Nanobody variants against a Demequina TfoX/Sxy family protein

The target is a TfoX/Sxy family protein from Demequina: MSTSPETIAYLLEQLEPLEASAKPMFGEYCLYFDDKVVGFVCDDTMLFSPTTASDGLPEAEAYPGSKMYRVVDADLLEDSQRLRDLVTATAALRPARKPRAKRPAKS

The starting nanobody, numbered sequentially rather than by an antibody scheme: QLQLVESGGGLVQAGGSMRLSCAASGSISVYIMGWHRQAPGKQRELVAAIFTGSADYDDSVKGRFTISRDNTKNTVYLQMNSLKVEDTAVYYCARGRFDESGVYDYWGQGTQVTVSS

Structure prediction before any mutation:
């Protein structure tokens, strides 16, 4: 189970000019827009965090035992305007990112 | 409530090896499991974490430490090789969720590791 960097690069290209970003996590990626988690890319598949913005999309687990996420199939991935609209609407409905524990300074 | 109990700490000479264990009272298979450490007067820092067989390491321990897990025993391990005095700390086992961006919600009491020169 992993997501290639090529998959991430293509996804981010489809989202331009949105300033979306992806953070690697255990061979997969967490996807951000407007300082919100909008979803994940797992096993080369984009998955939206569930909100009413993505109602009607197919559902799948992101990993065994996870909640159901909203699946971006090949047709949706190629529909860049709709993809951008879903990212924007999902971010608007997502809560602010949780603070993380601060790492100690190295020096 | 999940309980995490660390063991295997102690005193070790610099250059030596030590293996820590973290026994969980429940299933760990779908969670991120992490080892953190805290030296006196410093903030707690992530050392290593494992999720579904993939592991991430702090740069200061890469190549020296190995995290592993046995889901049938609900146990996480940290193999520490080539230990340095600066590895001296209390080591904590923690559980997190992948879909919470790695935020850890359960912590053990810790086990002391002391590296002498």
């Amino acid at each position: 189970m992993s997501t290639s960097p090529e998959t991430i690069a293509y996804l981010l290209e489809q989202l331009e000019p949105l300033e979306a970003s992806a953070k690697p996590m255990f061979g997969e990626y967490c996807l951000y827009f407007d300082d919100k988690v909008v979803g994940f890319v797992c096993d080369d598949t984009m998955l939206f965090s569930p909100t009413t913005a993505s109602d009607g999309l197919p559902e799948a687990e992101a990993y065994p035992g996870s909640k159901m996420y909203r699946v971006v199939d090949a047709d949706l991935l190629e529909d860049s305007q709709r993809l951008r609209d879903l990212v924007t609407a999902t971010a608007a409905l997502r809560p602010a990112r949780k603070p993380r524990a601060k790492r100690p300074a190295k020096s | 409530q999940l309980q995490l109990v660390e063991s295997g700490g102690g005193l070790v000479q610099a250059g030596g090896s030590m293996r820590l264990s973290c026994a969980a009272s429940g299933s760990i298979s779908v969670y991120i499991m992490g080892w953190h450490r805290q030296a006196p007067g410093k903030q707690r820092e992530l050392v290593a974490a494992i999720f579904t067989g993939s592991a991430d390491y702090d740069d200061s321990v890469k190549g020296r430490f190995t995290i592993s897990r046995d889901n049938t025993k609900n146990t996480v391990y940290l193999q520490m090789n080539s230990l340095k005095v600066e590895d001296t700390a209390v080591y904590y086992c923690a559980r997190g969720r992948f879909d919470e961006s790695g935020v850890y919600d359960y912590w053990g009491q810790g086990t002391q590791v002391t590296v002498s020169s």

Every structure and outcome here is computed, and none comes from a measurement.

1. Q: What does valine in place of the binder's Phe98, in CDR3, do? A: The variant is predicted to bind far worse than the start, which remains the incumbent. Phe98 rests against the target's Met25, Phe40 and Tyr63, whereas with valine no reliable binding arrangement emerges. The short side chain probably cannot fill this largely hydrophobic patch.

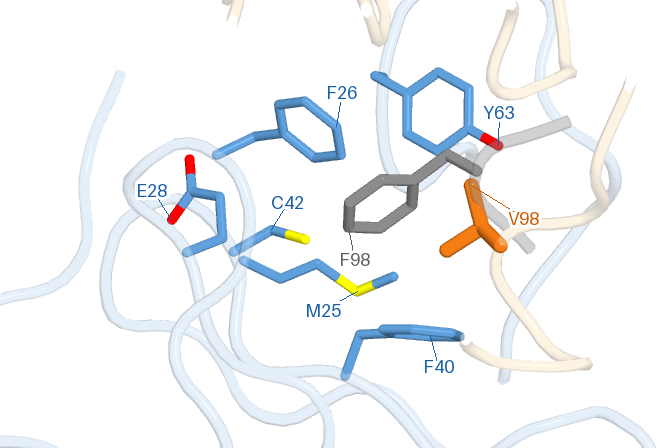
Valine in place of Phe98, with the old side chain gray, the new one orange and target residues, including Met25, Phe40 and Tyr63, blue. Only one of the repeated predictions is pictured each time, with dashes for its possible hydrogen bonds; the text goes by what most predictions agree on, which may be fewer bonds.

2. Q: What about valine in place of Phe51 and isoleucine in place of Ser54, both in CDR2, with glycine in place of Arg97 in CDR3? A: Together they are predicted to weaken binding greatly, and are dropped. Phe51 touches target Phe26 and Tyr63, Ser54 hydrogen-bonds to the backbone of that same Phe26, and Arg97 has no lasting contact. The variant cannot be placed reliably, and no single change can be blamed.

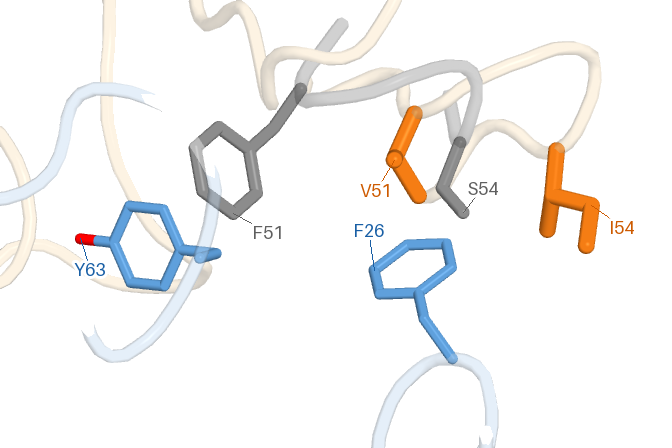
Valine in place of Phe51 and isoleucine in place of Ser54, beside target Phe26 and Tyr63.

3. Q: How does glutamate in place of Asp99, in CDR3, fare? A: This variant is expected to be a stronger binder and becomes the incumbent. Like aspartate, glutamate touches target Phe40 and hydrogen-bonds to Tyr69, but it adds packing and a hydrogen bond with target Tyr63, plausibly because it carries the same charge one carbon farther. Binder Glu100 and Ser101 also gain packing against target Lys98 and Met25, respectively.

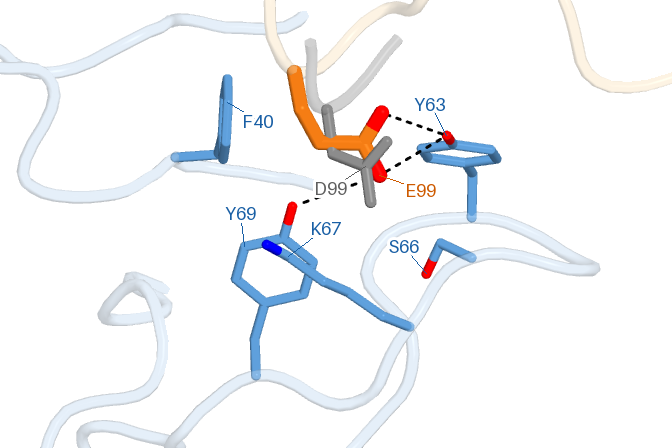
Glutamate in place of Asp99, near target Phe40, Tyr63 and Tyr69.

4. Q: What follows from asparagine in place of Ser101, in CDR3? A: Predicted binding is about the same, so the incumbent keeps serine. Both small polar side chains lie against target Met25, and the amide appears to add nothing.

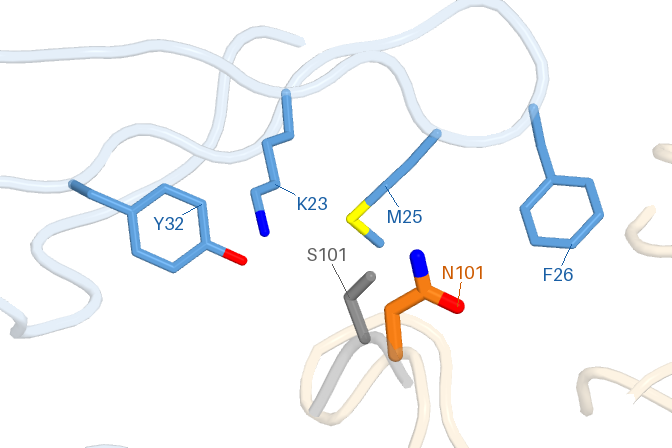
Asparagine in place of Ser101, near target Lys23, Met25 and Tyr32.

5. Q: What happens with valine in place of the binder's Glu99? A: A much weaker binder is expected, and the incumbent stands. Glutamate fits against target Phe40 and Tyr63 and hydrogen-bonds to Tyr63 and Tyr69, while the valine variant finds no dependable placement. Valine's shorter reach and lack of a polar tip may both matter.

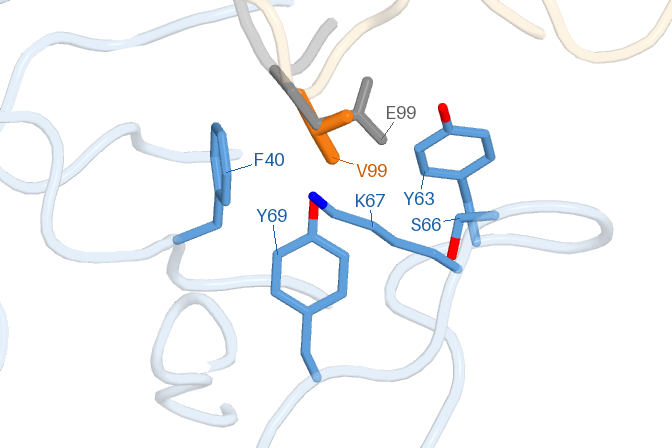
Valine in place of Glu99, with target Phe40, Tyr63 and Tyr69.

6. Q: And alanine in place of Tyr104, in CDR3? A: The change is predicted to weaken binding and is not kept. Neither residue steadily touches the target, yet the nanobody shifts: its Glu100 loses packing and a salt bridge with target Lys98, and its Ser101 leaves target Met25. The tyrosine may help hold the loop in shape.

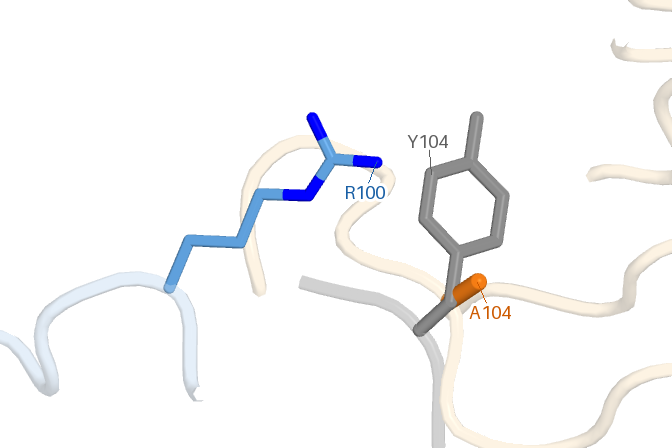
Alanine in place of Tyr104, shown with target Arg100.

7. Q: What does lysine in place of the binder's Glu99 do? A: The variant is predicted to bind far worse, so glutamate stays. No trustworthy complex results. Lysine is long, but it reverses the charge and cannot accept hydrogen bonds from the target's Tyr63 and Tyr69, which may explain the loss.

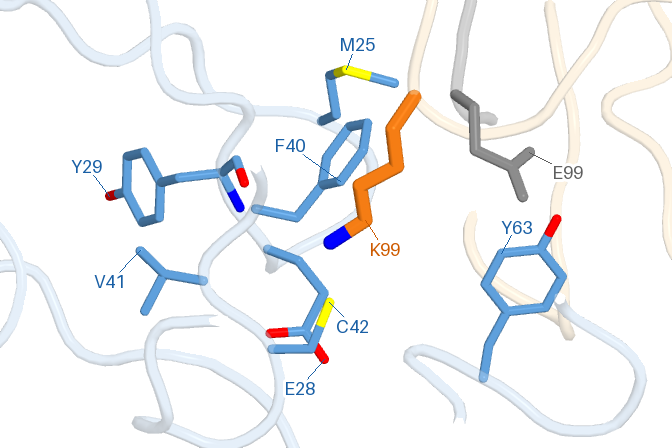
Lysine in place of Glu99, overlaid on the earlier design's pose, with target Glu28, Phe40 and Tyr63.

8. Q: How does phenylalanine in place of Thr52, in CDR2, fare? A: It is predicted to strengthen binding and joins the incumbent. Threonine makes no steady contact, whereas the ring settles against target Tyr63 and Pro64, whose own rings probably offer it a good packing surface. Elsewhere, binder Ser101 gains a hydrogen bond to target Tyr32, and binder Glu99 loses its bond to target Tyr69.

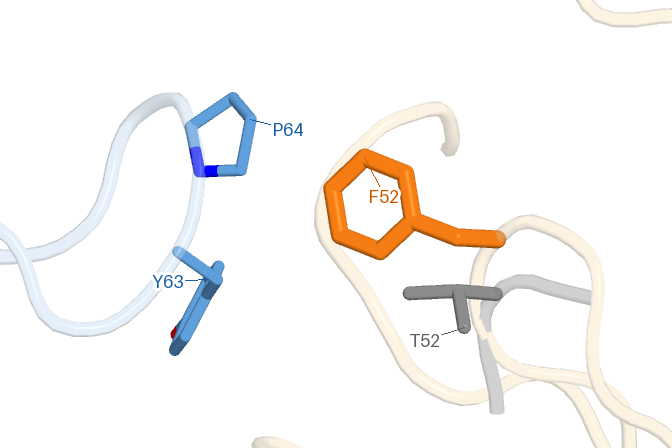
Phenylalanine in place of Thr52, beside target Tyr63 and Pro64.

9. Q: What about tyrosine in place of the binder's Glu99? A: This is expected to be a far weaker binder and is set aside. Glutamate touches target Phe40 and Tyr63 and hydrogen-bonds to the latter; with tyrosine, the nanobody's position is uncertain. Despite the aromatic neighbours, a bulky neutral ring seems a poor substitute for a flexible acid.

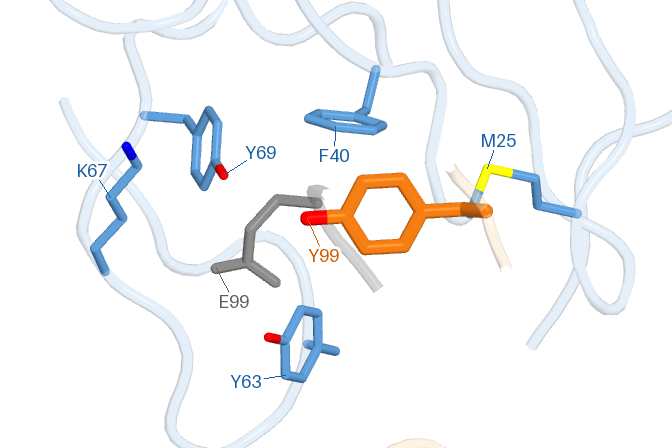
Tyrosine in place of Glu99, overlaid on the earlier design's pose, with target Phe40, Tyr63 and Tyr69.

10. Q: What follows from histidine in place of the binder's Phe98? A: The change is predicted to weaken binding sharply, and phenylalanine stays. In the incumbent it nestles among target Met25, Phe40, Cys42 and Tyr63, while histidine yields no convincing complex. Histidine is aromatic but smaller and more polar, so, taken with valine, it suggests that the site needs both size and hydrophobicity.

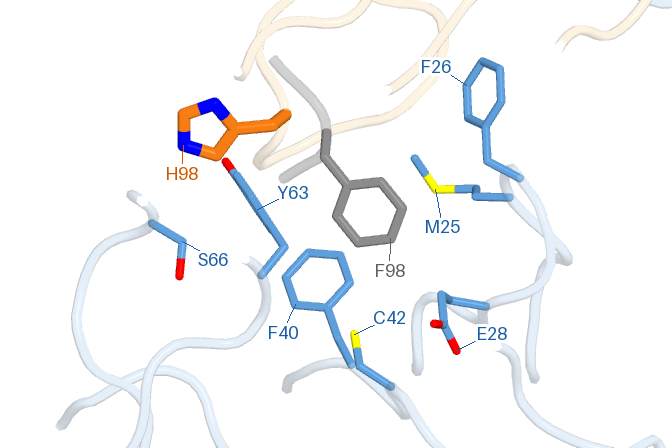
Histidine in place of Phe98, overlaid on the earlier design's pose, with target Met25, Phe40, Cys42 and Tyr63.

11. Q: What does valine in place of the binder's Phe51 do on its own? A: The variant is predicted to bind much worse and is dropped. The ring spans target Phe26 and Tyr63, which valine is probably too short to do, and no reliable arrangement is found. This change could account for the second variant's result, though it does not clear the other two changes made there.

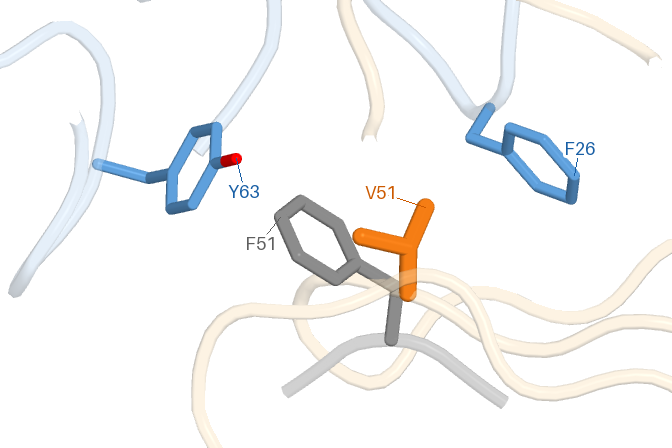
Valine in place of Phe51, with target Phe26 and Tyr63.

12. Q: And asparagine in place of Val30, in CDR1? A: This variant is predicted to bind better and takes over as incumbent. Both side chains only graze target Tyr63, Pro64 and Gly65, so the local contacts do not explain the gain. Farther away, binder Ser54 picks up a hydrogen bond to the backbone of target Phe26, which may contribute.

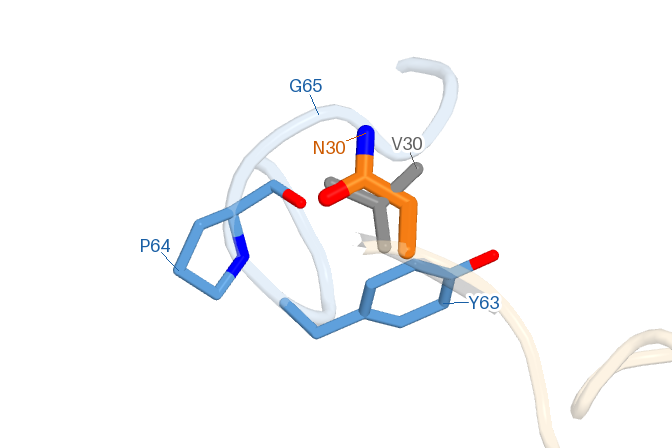
Asparagine in place of Val30, near target Tyr63, Pro64 and Gly65.

13. Q: What happens with serine in place of the binder's Glu99? A: A far weaker binder is expected, and the incumbent holds. Glutamate's packing and its hydrogen bond to target Tyr63 give way to glancing contact with Phe40, Tyr63 and Tyr69, suggesting that a short, neutral polar group is not enough. Binder Ser101 also loses touch with target Met25, although binder Asp56 gains a hydrogen bond to the backbone of target Phe26.

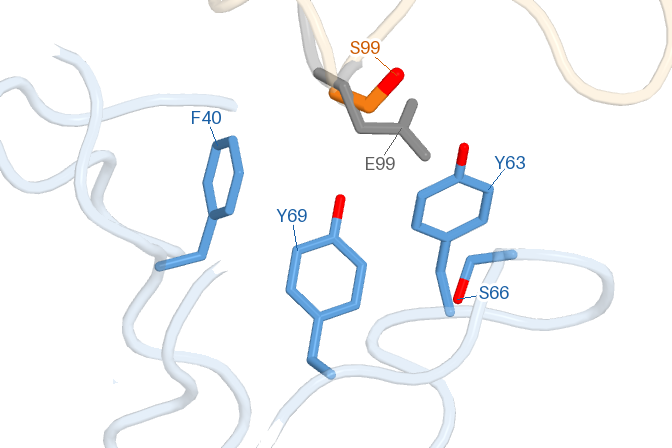
Serine in place of Glu99, near target Phe40, Tyr63 and Tyr69.

14. Q: How does aspartate in place of the binder's Glu99 fare at this stage? A: Restoring the starting residue is predicted to weaken binding, though less drastically than the other replacements here, and glutamate stays. Aspartate touches target Tyr63 and hydrogen-bonds to it and Tyr69, but misses Phe40. Binder Ser54 loses its bond to target Phe26, and binder Ser101 its contact with target Met25. The acid group seems to matter most, with length adding to the fit.

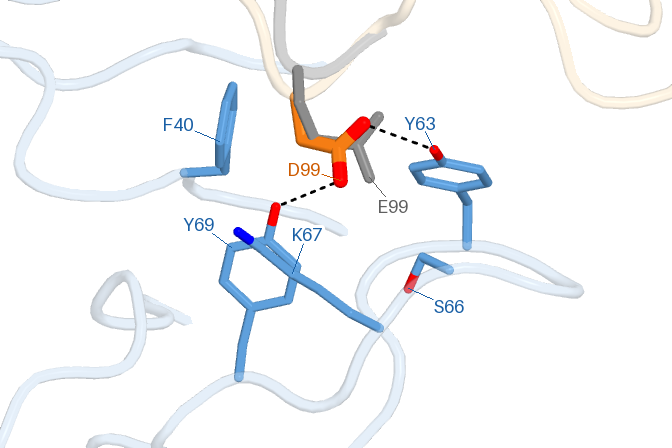
Aspartate in place of Glu99, beside target Phe40, Tyr63 and Tyr69.

15. Q: What about isoleucine in place of Ser29 and valine in place of Ile32, both in CDR1, with serine in place of Gly53 in CDR2? A: The combination is predicted to strengthen binding, and all three changes are carried forward. Binder residue 32 still touches target Phe26, while 29 and 53 have no steady contact before or after. The nanobody shifts, its Asp56 gaining a hydrogen bond to the backbone of target Phe26 and its Phe98 meeting target Cys42. No one change can be credited.

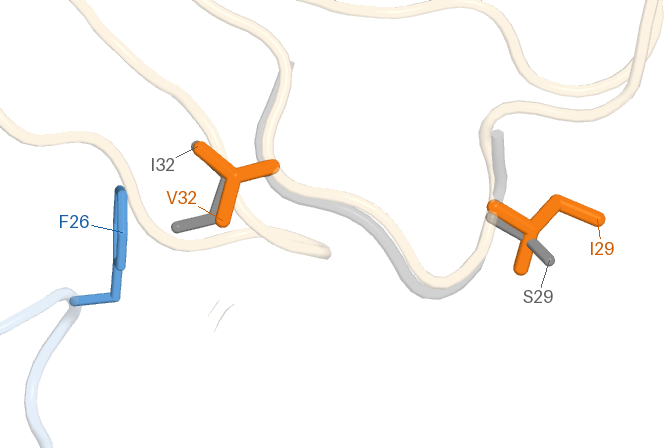
Valine in place of Ile32 and isoleucine in place of Ser29, with target Phe26.

16. Q: What does proline in place of the binder's Ser101 do? A: The variant is expected to be a stronger binder and becomes the incumbent. Proline gives up serine's hydrogen bond to target Lys23, keeps the contact with Met25 and adds Cys30. Its nonpolar ring may suit these sulfur-bearing residues and stiffen CDR3. The nanobody also moves, bringing its framework Arg44 against target Arg103 and its Trp107 against target Ala101 and Pro104.

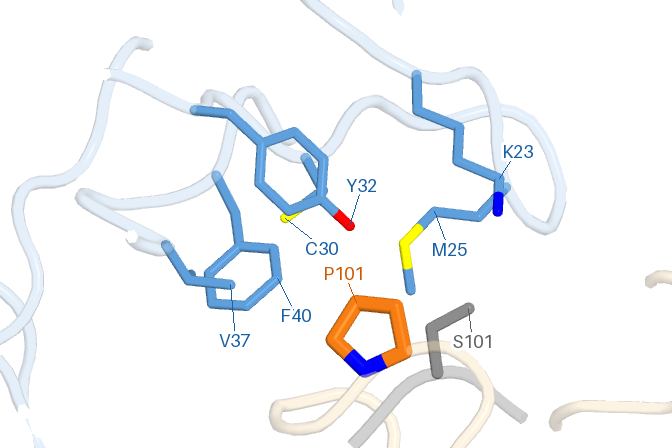
Proline in place of Ser101, near target Lys23, Met25 and Cys30.

The sixteenth variant is the best overall and is predicted to bind far better than the start, with a confidently modelled interface. It carries Ile29, Asn30, Val32, Phe52, Ser53, Glu99 and Pro101: QLQLVESGGGLVQAGGSMRLSCAASGSIINYVMGWHRQAPGKQRELVAAIFFSSADYDDSVKGRFTISRDNTKNTVYLQMNSLKVEDTAVYYCARGRFEEPGVYDYWGQGTQVTVSS

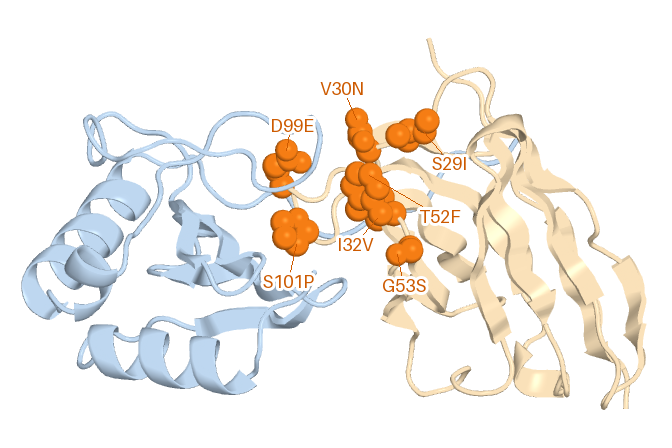
The whole final complex, with the target pale blue, the binder pale orange and side chains that differ from the start as orange spheres.

The predictions favor a binder that presents phenylalanine rings to the target's aromatic and hydrophobic surface. Binder Phe98 covers target Met25, Phe40, Cys42 and Tyr63, binder Phe51 bridges target Phe26 and Tyr63, and binder Phe52 meets target Tyr63 and Pro64. The binder's Val32, Ala49, Ser54 and Asp56 gather around target Phe26. In CDR3, the preferred residues are glutamate at 99, hydrogen-bonded to target Tyr63, and proline at 101, against target Met25 and Cys30, while Glu100 between them forms a salt bridge with target Lys98.

On the binder, the predictions argue against valine at 51, valine or histidine at 98, and every alternative tried for Glu99, with aspartate the least costly. They also disfavor trimming its Tyr104 to alanine, even though that side chain has no steady contact with the target.